The target is a TrmB N-terminal domain-containing transcription regulator from an unclassified Mycobacterium.

Target sequence: MSVNGLSPQDIAMAVLCCADGPLSTRALTERINVNREPVLTHERVYDALLELHRRGLVERRKSGRQAYWHVDYWQADAYWESVDRDAQVEVGDSH

Starting nanobody, numbered sequentially: DVQLQASGGGSVQAGGSLRLSCVASQNINTFYYMGWYRQVPGSQRERVALIYRDNSKYAGSVEGRFTISRDNAKNSIYLQMNNLKPEDSAVYYCRASNPRAYWGQGTQVTVSS

In silico complex, binder last:
């Protein structure tokens, strides 16, 4: 849905990579939606975060009734390297 | 249109030191992180070091010997490589992420026995 072709997972990773510490799903959703149309719902952001967590790319900590999310930038770089490898394959097939 | 220019490679005997530099064409604070990768012919490119703000991480094979640093005023990052070993010989690449990767041209490091 991103104008730049980024998936909700890509967008969440980008925001988490720049955060100074763990973010709640609400705080992350608010940051994602700054100057964004259409907005991503809290539910869509949460689903993206759960998938990133399943993949081992983000850490989740529960504090009471909220989940807090954190990314290790070494693992985030592996994520972006994977995205870059796919792009390099497509570019290598240039017209 | 991000451009990264890496330099500082060369030939050195084992136990020696080299310092690599990478200058970016834009303010490096706009990247999520920057780093150094290396590649030996016939192998996949491997991550060597990453820096995000004042935090750094290293591949286990170089930890304690290599130091990544940044200078925001010069839009640059550096890799200080000490106690070099023959297995450190590779082409070294500067990387920046936003979130797509931008790569510098490689600089050759050759460590002889």
């Amino acid at each position: 849905m991103s104008v730049n072709g980024l998936s909700p997972q890509d967008i969440a990773m980008a925001v988490l990579c720049c955060a100074d510490g763990p973010l709640s799903t609400r705080a992350l959703t608010e940051r994602i939606n700054v100057n964004r149309e259409p907005v991503l719902t809290h539910e869509r952001v949460y689903d993206a975060l759960l998938e990133l967590h399943r993949r081992g790319l983000v850490e989740r900590r529960k504090s009471g009734r909220q989940a807090y999310w954190h990314v290790d930038y070494w693992q985030a770089d592996a994520y972006w390297e994977s995205v870059d490898r796919d792009a390099q394959v497509e570019v290598g097939d240039s017209h | 249109d991000v451009q990264l220019q890496a330099s500082g490679g060369g030939s050195v005997q084992a136990g020696g030191s080299l310092r690599l530099s990478c200058v970016a064409s834009q303010n490096i604070n706009t990247f999520y992180y920057m780093g150094w990768y290396r590649q030996v012919p016939g192998s996949q490119r491997e991550r060597v070091a990453l820096i995000y703000r004042d935090n750094s991480k290293y591949a286990g094979s170089v930890e304690g010997r290599f130091t990544i640093s940044r200078d925001n005023a010069k839009n640059s990052i550096y890799l200080q490589m000490n106690n070099l070993k023959p297995e450190d010989s590779a082409v070294y690449y500067c990387r920046a992420s936003n979130p797509r990767a931008y790569w510098g041209q490689g600089t050759q490091v050759t460590v002889s026995s």

The structures here are computed rather than measured, so read every binding effect as a prediction.

Q: What does Y32F+R95K+S97R do to the starting nanobody?

A: The mutant is predicted to be advantageous and becomes the best design so far. F32 keeps the tyrosine's contacts with target C17 and C18 and adds M1, A14 and W80. K95 extends salt bridging from target D77 to E81. Where serine only grazed target W80, R97 lies against it and pairs with the acidic E81 and D84. Any of the substitutions could contribute.

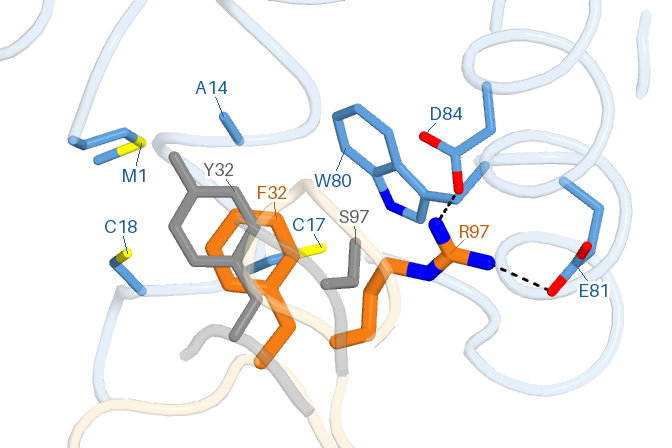
Y32F and S97R near target C17, W80 and E81, with old side chains gray, new ones orange and target residues blue. Throughout, dashed lines are the polar contacts of just the one model drawn; the text goes by what most predictions agree on, which may be fewer bonds.

Q: How does that design respond to F32Y+R53K+R97S?

A: The set is predicted to be damaging. Y32 touches only target C17, K53 loses arginine's bonds to target C18, A19 and D20, and S97 makes no lasting contact. The cost may be spread across these sites.

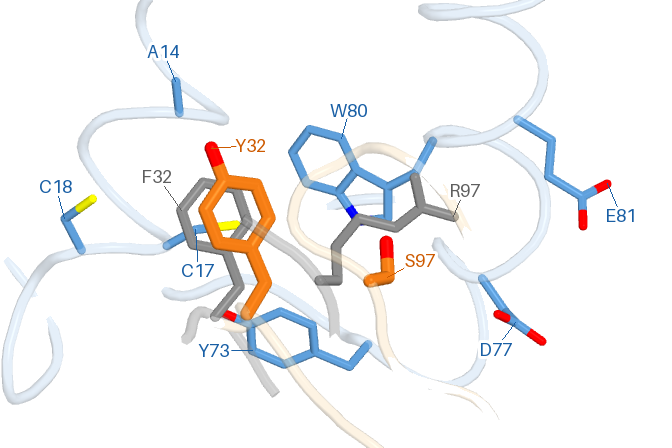
F32Y and R97S near target C17, C18 and W80.

Q: What about L50M+Y52F+K95P?

A: This mutant is also predicted to be damaging. M50 trades target D77 for Y73, and F52 adds target C17. P95 gives up the salt bridges to target D77 and E81, and proline may also distort the binder's backbone.

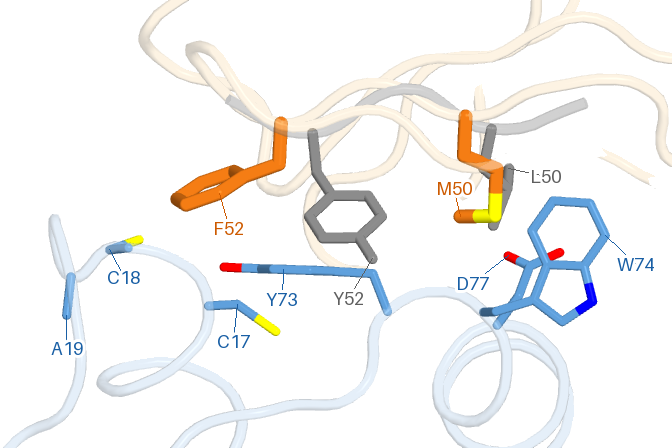
L50M and Y52F near target C17, Y73 and W74.

Q: What happens with F32E alone?

A: The prediction is a damaging change. Phenylalanine covered the target patch around A14, C17 and W80, whereas glutamate merely brushes C18 and Y73. Binder P99 also leaves target W80. A charged group probably suits this largely nonpolar patch poorly.

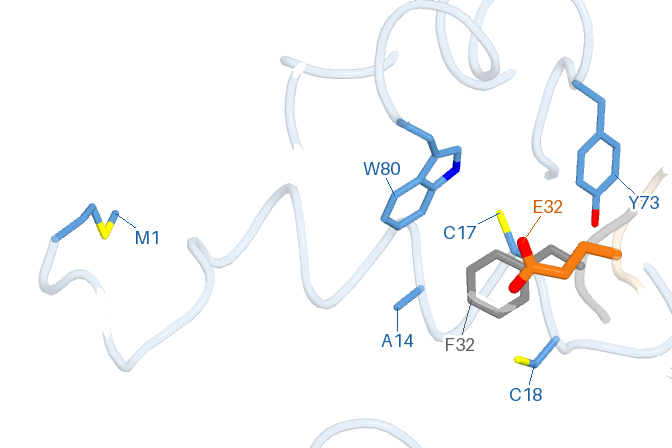
F32E near target A14, C17, C18 and W80.

Q: How does F32V+K95R+A101N fare?

A: It is predicted to be severely damaging. The smaller V32 reaches only target C17 and Y73, R95 keeps lysine's salt bridges, and N101 loses alanine's faint contacts. The binder shifts, separating its R53 from target D20 and breaking its R97 bridge to target E81. Losing the ring at 32 may help unseat it.

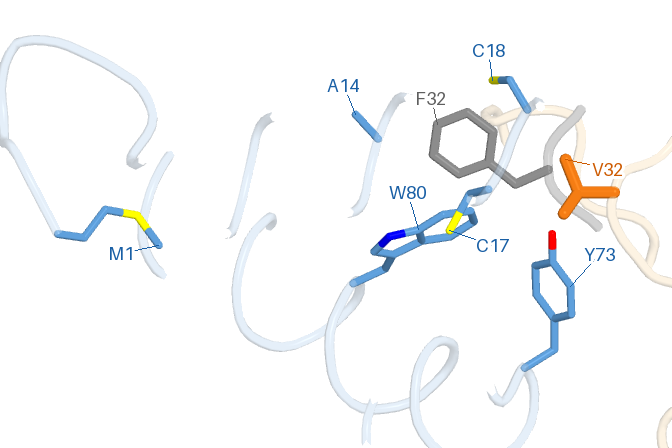
F32V near target C17, Y73 and W80.

Q: What follows from Y33H+Y58R+R97L?

A: A strongly damaging effect is predicted. H33 still hydrogen-bonds to target D77 but leaves Y73. L97 keeps target W80 without the salt bridges, and R58, like tyrosine, only skims target W74. The losses at 33 and 97 are both plausible causes.

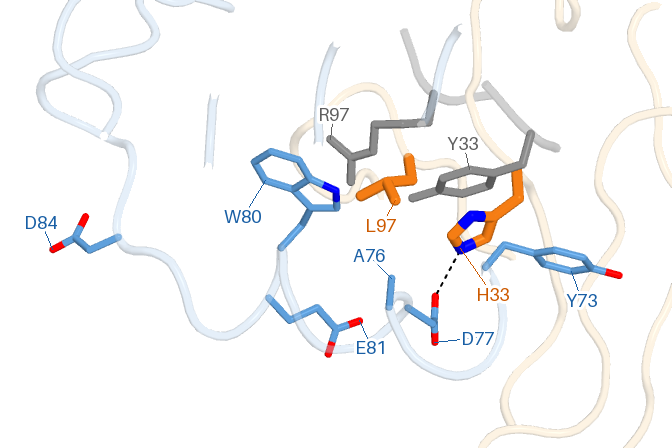
Y33H and R97L near target Y73, D77 and W80.

Q: What does the charge reversal K57D do?

A: It is predicted to be advantageous and is carried forward. Both side chains rest against target W74, while binder R53 gains a hydrogen bond to the target's C17 backbone. The local contacts do not explain the improvement.

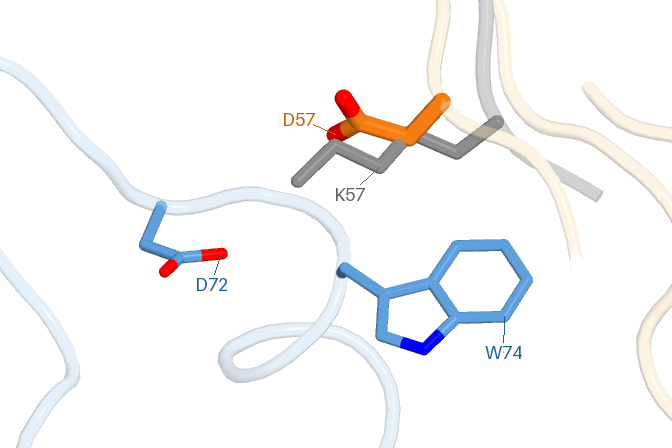
K57D near target D72 and W74.

Q: With D57 in place, how does F32N+L50P+R53Y perform?

A: It is predicted to be severely damaging, and no reliable binding arrangement emerges. The substitutions remove the ring over target C17 and W80, the leucine against target Y73 and W74, and the arginine paired with target D20. Their effects cannot be separated.

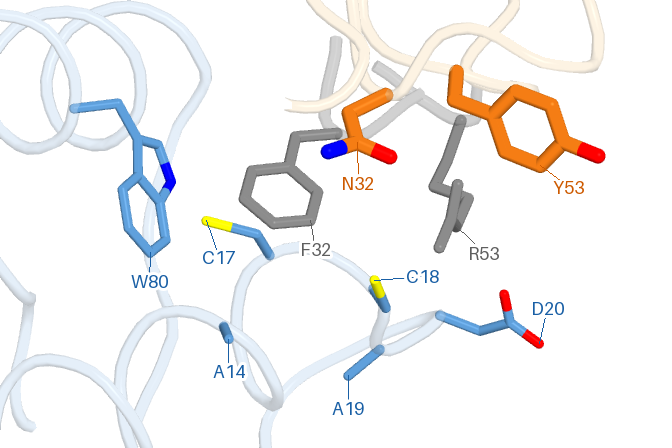
F32N and R53Y near target C17, D20 and W80.

Q: What is the effect of Y33I+D57N+R97A?

A: The prediction is again severely damaging, with the binder's placement uncertain. Isoleucine cannot supply tyrosine's hydrogen bond to target D77, and alanine lacks arginine's reach toward target W80, E81 and D84. Either loss may matter, as may the change beside target W74.

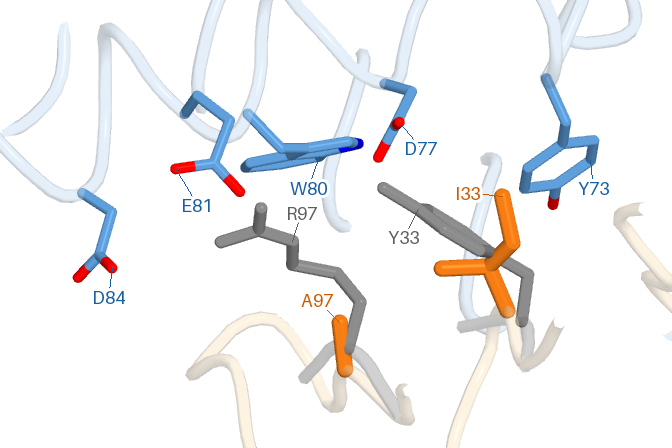
Y33I and R97A, overlaid on the earlier pose, near target Y73, D77 and W80.

Q: And D57Y+K95R+R97Q?

A: This mutant is predicted to be highly damaging. The original residues met target W74 and the D77 to D84 stretch, but their replacements cannot be placed with confidence. Extra bulk at 57 or 95 might interfere, though no substitution is isolated.

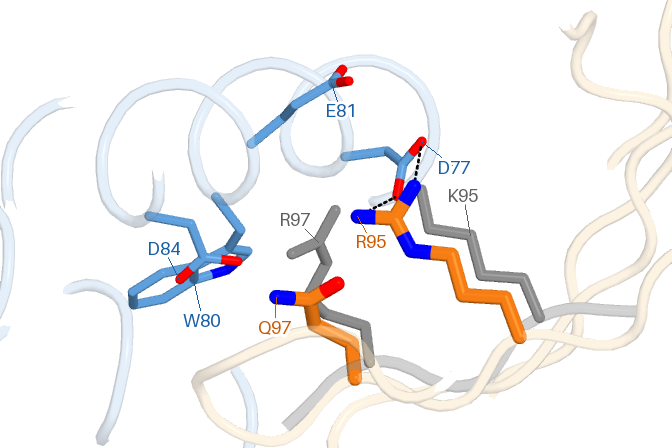
R97Q and K95R near target D77, E81 and D84.

Q: How does F32N+R97N+R100N compare with the best design so far?

A: It is predicted to be severely damaging and yields no trustworthy complex. Short, polar asparagines probably cannot replace the ring on target C17 and W80 or the long arginines that reached target W80 and D84.

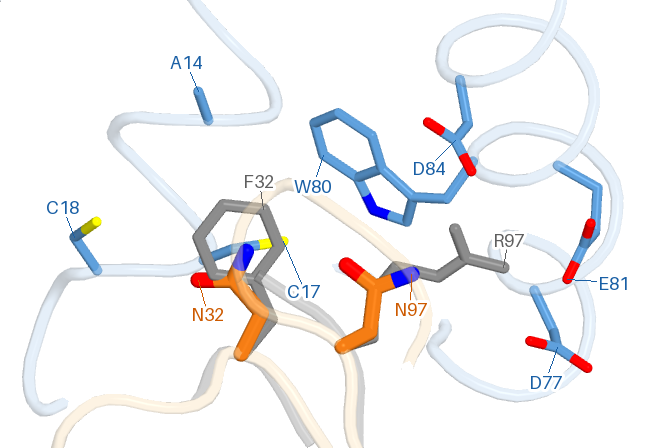
F32N and R97N, overlaid on the earlier pose, near target C17, W80 and D84.

Q: What comes of Y33W+A59P+R97K?

A: The result is predicted to be strongly damaging. W33 adds target M13 and A76, P59 stays on target W74, and K97 loses target E81. The binder shifts, and its F32 and P99 come off target W80, which may outweigh the new contacts.

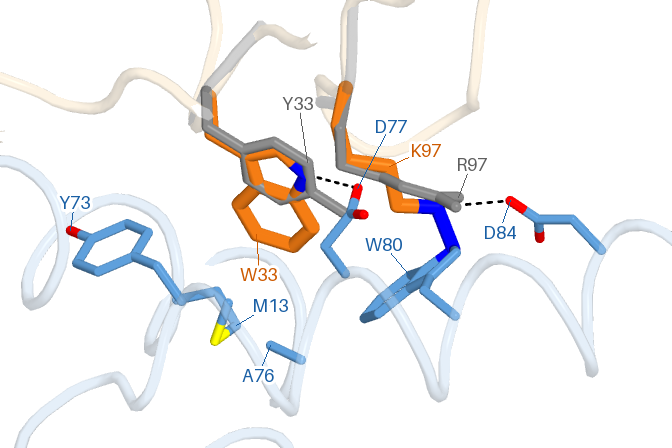
Y33W and R97K near target Y73, D77 and W80, with the old binder overlaid on the new pose.

Q: What does Y33H do by itself?

A: This single substitution is predicted to be severely damaging. Histidine keeps target Y73 but loses both packing and hydrogen bonding with D77. The earlier H33 mutant kept D77 and lost Y73, suggesting that the smaller ring struggles to serve both target residues.

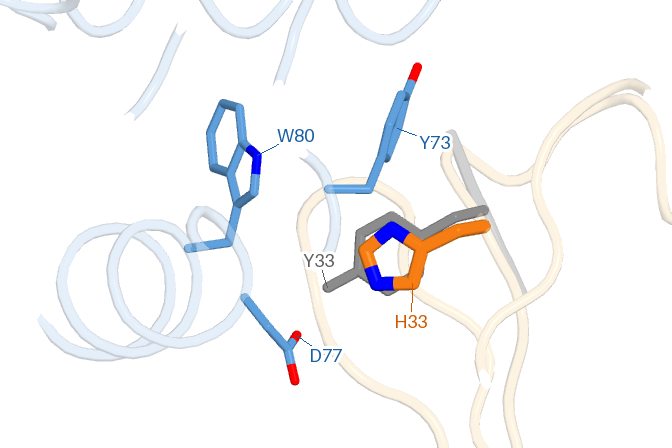
Y33H near target Y73, D77 and W80.

Q: How does A59Y fare?

A: A strongly damaging outcome is predicted. Both residues touch target W74, and binder R53 loses its hydrogen bond to the target's A19 backbone. Tyrosine may be too bulky here, but the contacts hardly explain so large an effect.

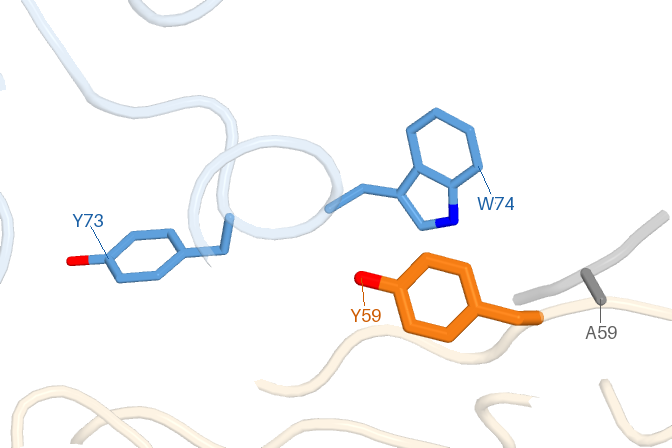
A59Y near target Y73 and W74.

Q: What happens with F32Y+Y33W+R100K?

A: The combination is predicted to be damaging. W33 keeps the hydrogen bond to target D77 and adds A76 and W80. However, Y32 loses target C18, K100 loses target D84, and binder R53 releases the target's C17 backbone. Broader packing at 33 apparently does not compensate.

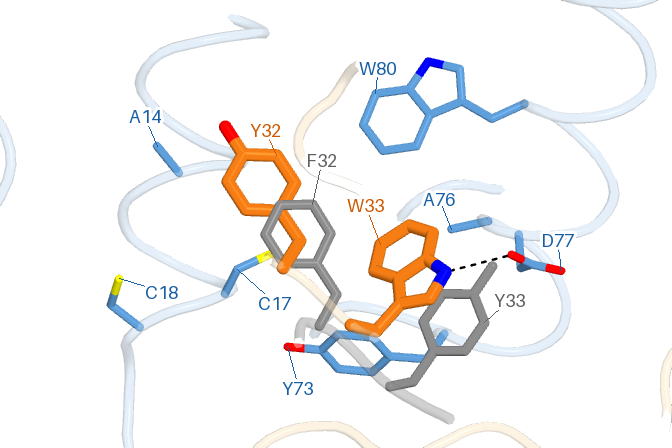
F32Y and Y33W near target C17, D77 and W80.

Q: What about Y33F+R97Y+R100K?

A: It is predicted to be severely damaging. F33 retains packing but lacks the hydroxyl that bonded to target D77. Y97 exchanges salt bridges for a hydrogen bond to the target's W80 backbone, and K100 only grazes target D84. The missing hydroxyl is a plausible contributor, given Y33H.

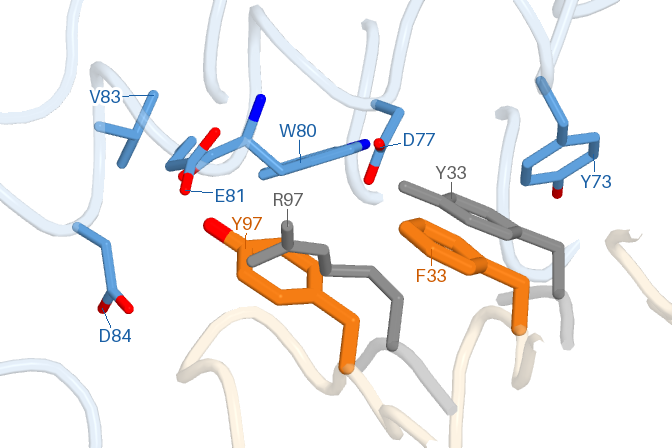
R97Y and Y33F near target Y73, D77 and W80.

Q: What is the effect of F32Y+R53K+P99L?

A: The mutant is predicted to be advantageous, and all three substitutions are kept. Y32 preserves phenylalanine's contacts, while K53 retains only the bond to the target's C17 backbone. L99 holds target W80 as proline did and also reaches L6. That added nonpolar contact may explain the gain, although P99L is not tested alone.

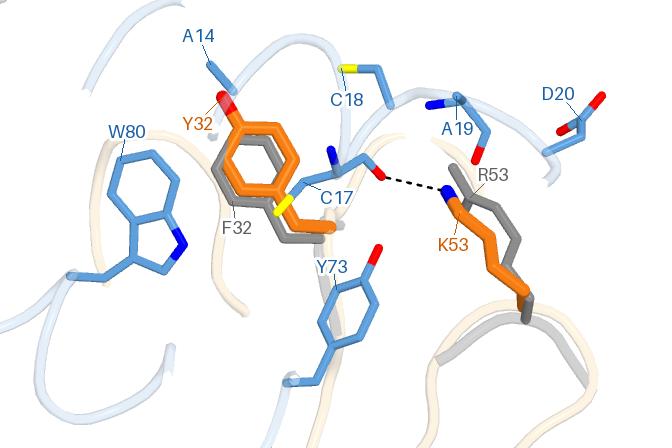
F32Y and R53K near target C17, C18 and D20.

Q: How does this new design respond to Y33R+K53S+D57S?

A: The set is predicted to be severely damaging, leaving no dependable pose. It replaces the tyrosine against target Y73, D77 and W80, and shortens the side chains that met target C17 and W74. Losing Y33 probably contributes.

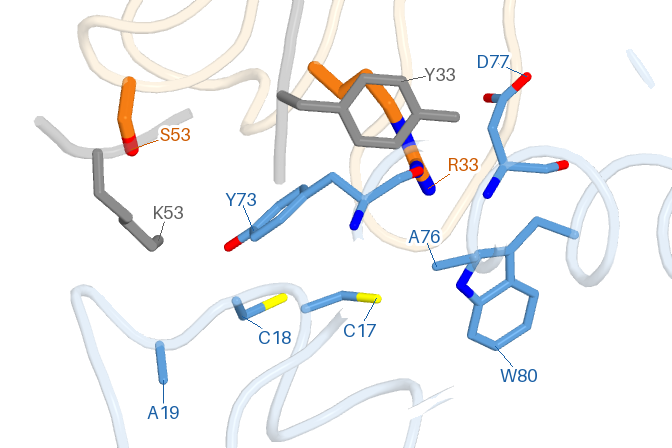
Y33R and K53S near target C17, Y73 and D77.

Q: What does R97Q do alone?

A: It is predicted to be tolerated, with essentially no change, so R97 stays. Glutamine keeps the contact with target W80 but drops the salt bridges to E81 and D84. Those bridges appear dispensable here, which cautions against blaming earlier setbacks on their loss alone.

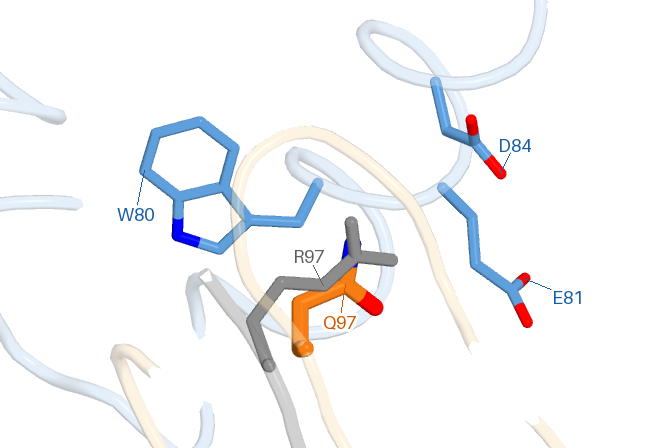
R97Q near target W80, E81 and D84.

The best design overall carries R53K+K57D+R95K+S97R+P99L, with position 32 back at tyrosine. It has a confidently modeled interface and is predicted to be far better than the start.

Final sequence: DVQLQASGGGSVQAGGSLRLSCVASQNINTFYYMGWYRQVPGSQRERVALIYKDNSDYAGSVEGRFTISRDNAKNSIYLQMNNLKPEDSAVYYCKARNLRAYWGQGTQVTVSS

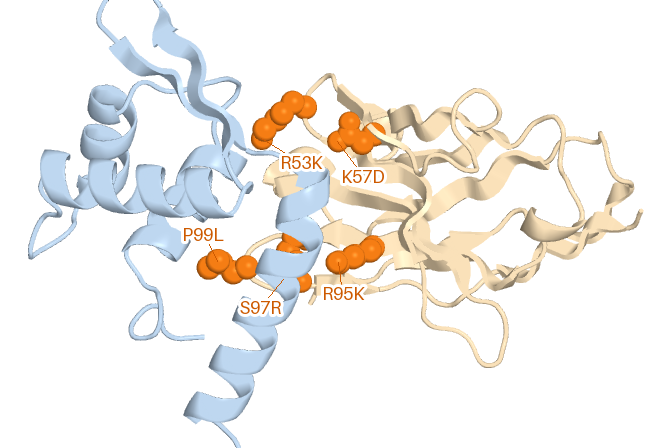
The final complex, with the target pale blue, the binder pale orange and side chains that differ from the start as orange spheres.

Against this target, the predictions favor an aromatic ring, phenylalanine or tyrosine, at binder position 32 to cover target A14, C17, C18 and W80. At 33 they favor tyrosine, which lies against target Y73 while hydrogen-bonding to D77. Binder Y37, R47 and K95 also engage that aspartate, although 37 and 47 are never varied.

Target W80 appears to suit a long side chain at binder 97, arginine or glutamine, alongside a nonpolar leucine at 99 that also reaches target L6. Beside target W74, the predictions prefer aspartate to lysine at binder 57 and alanine to tyrosine at 59.

They disfavor glutamate at binder 32 and histidine at 33. On the weaker evidence of combined substitutions, they also disfavor small residues at 32, the other replacements tried at 33, and proline at 50, 59 or 95.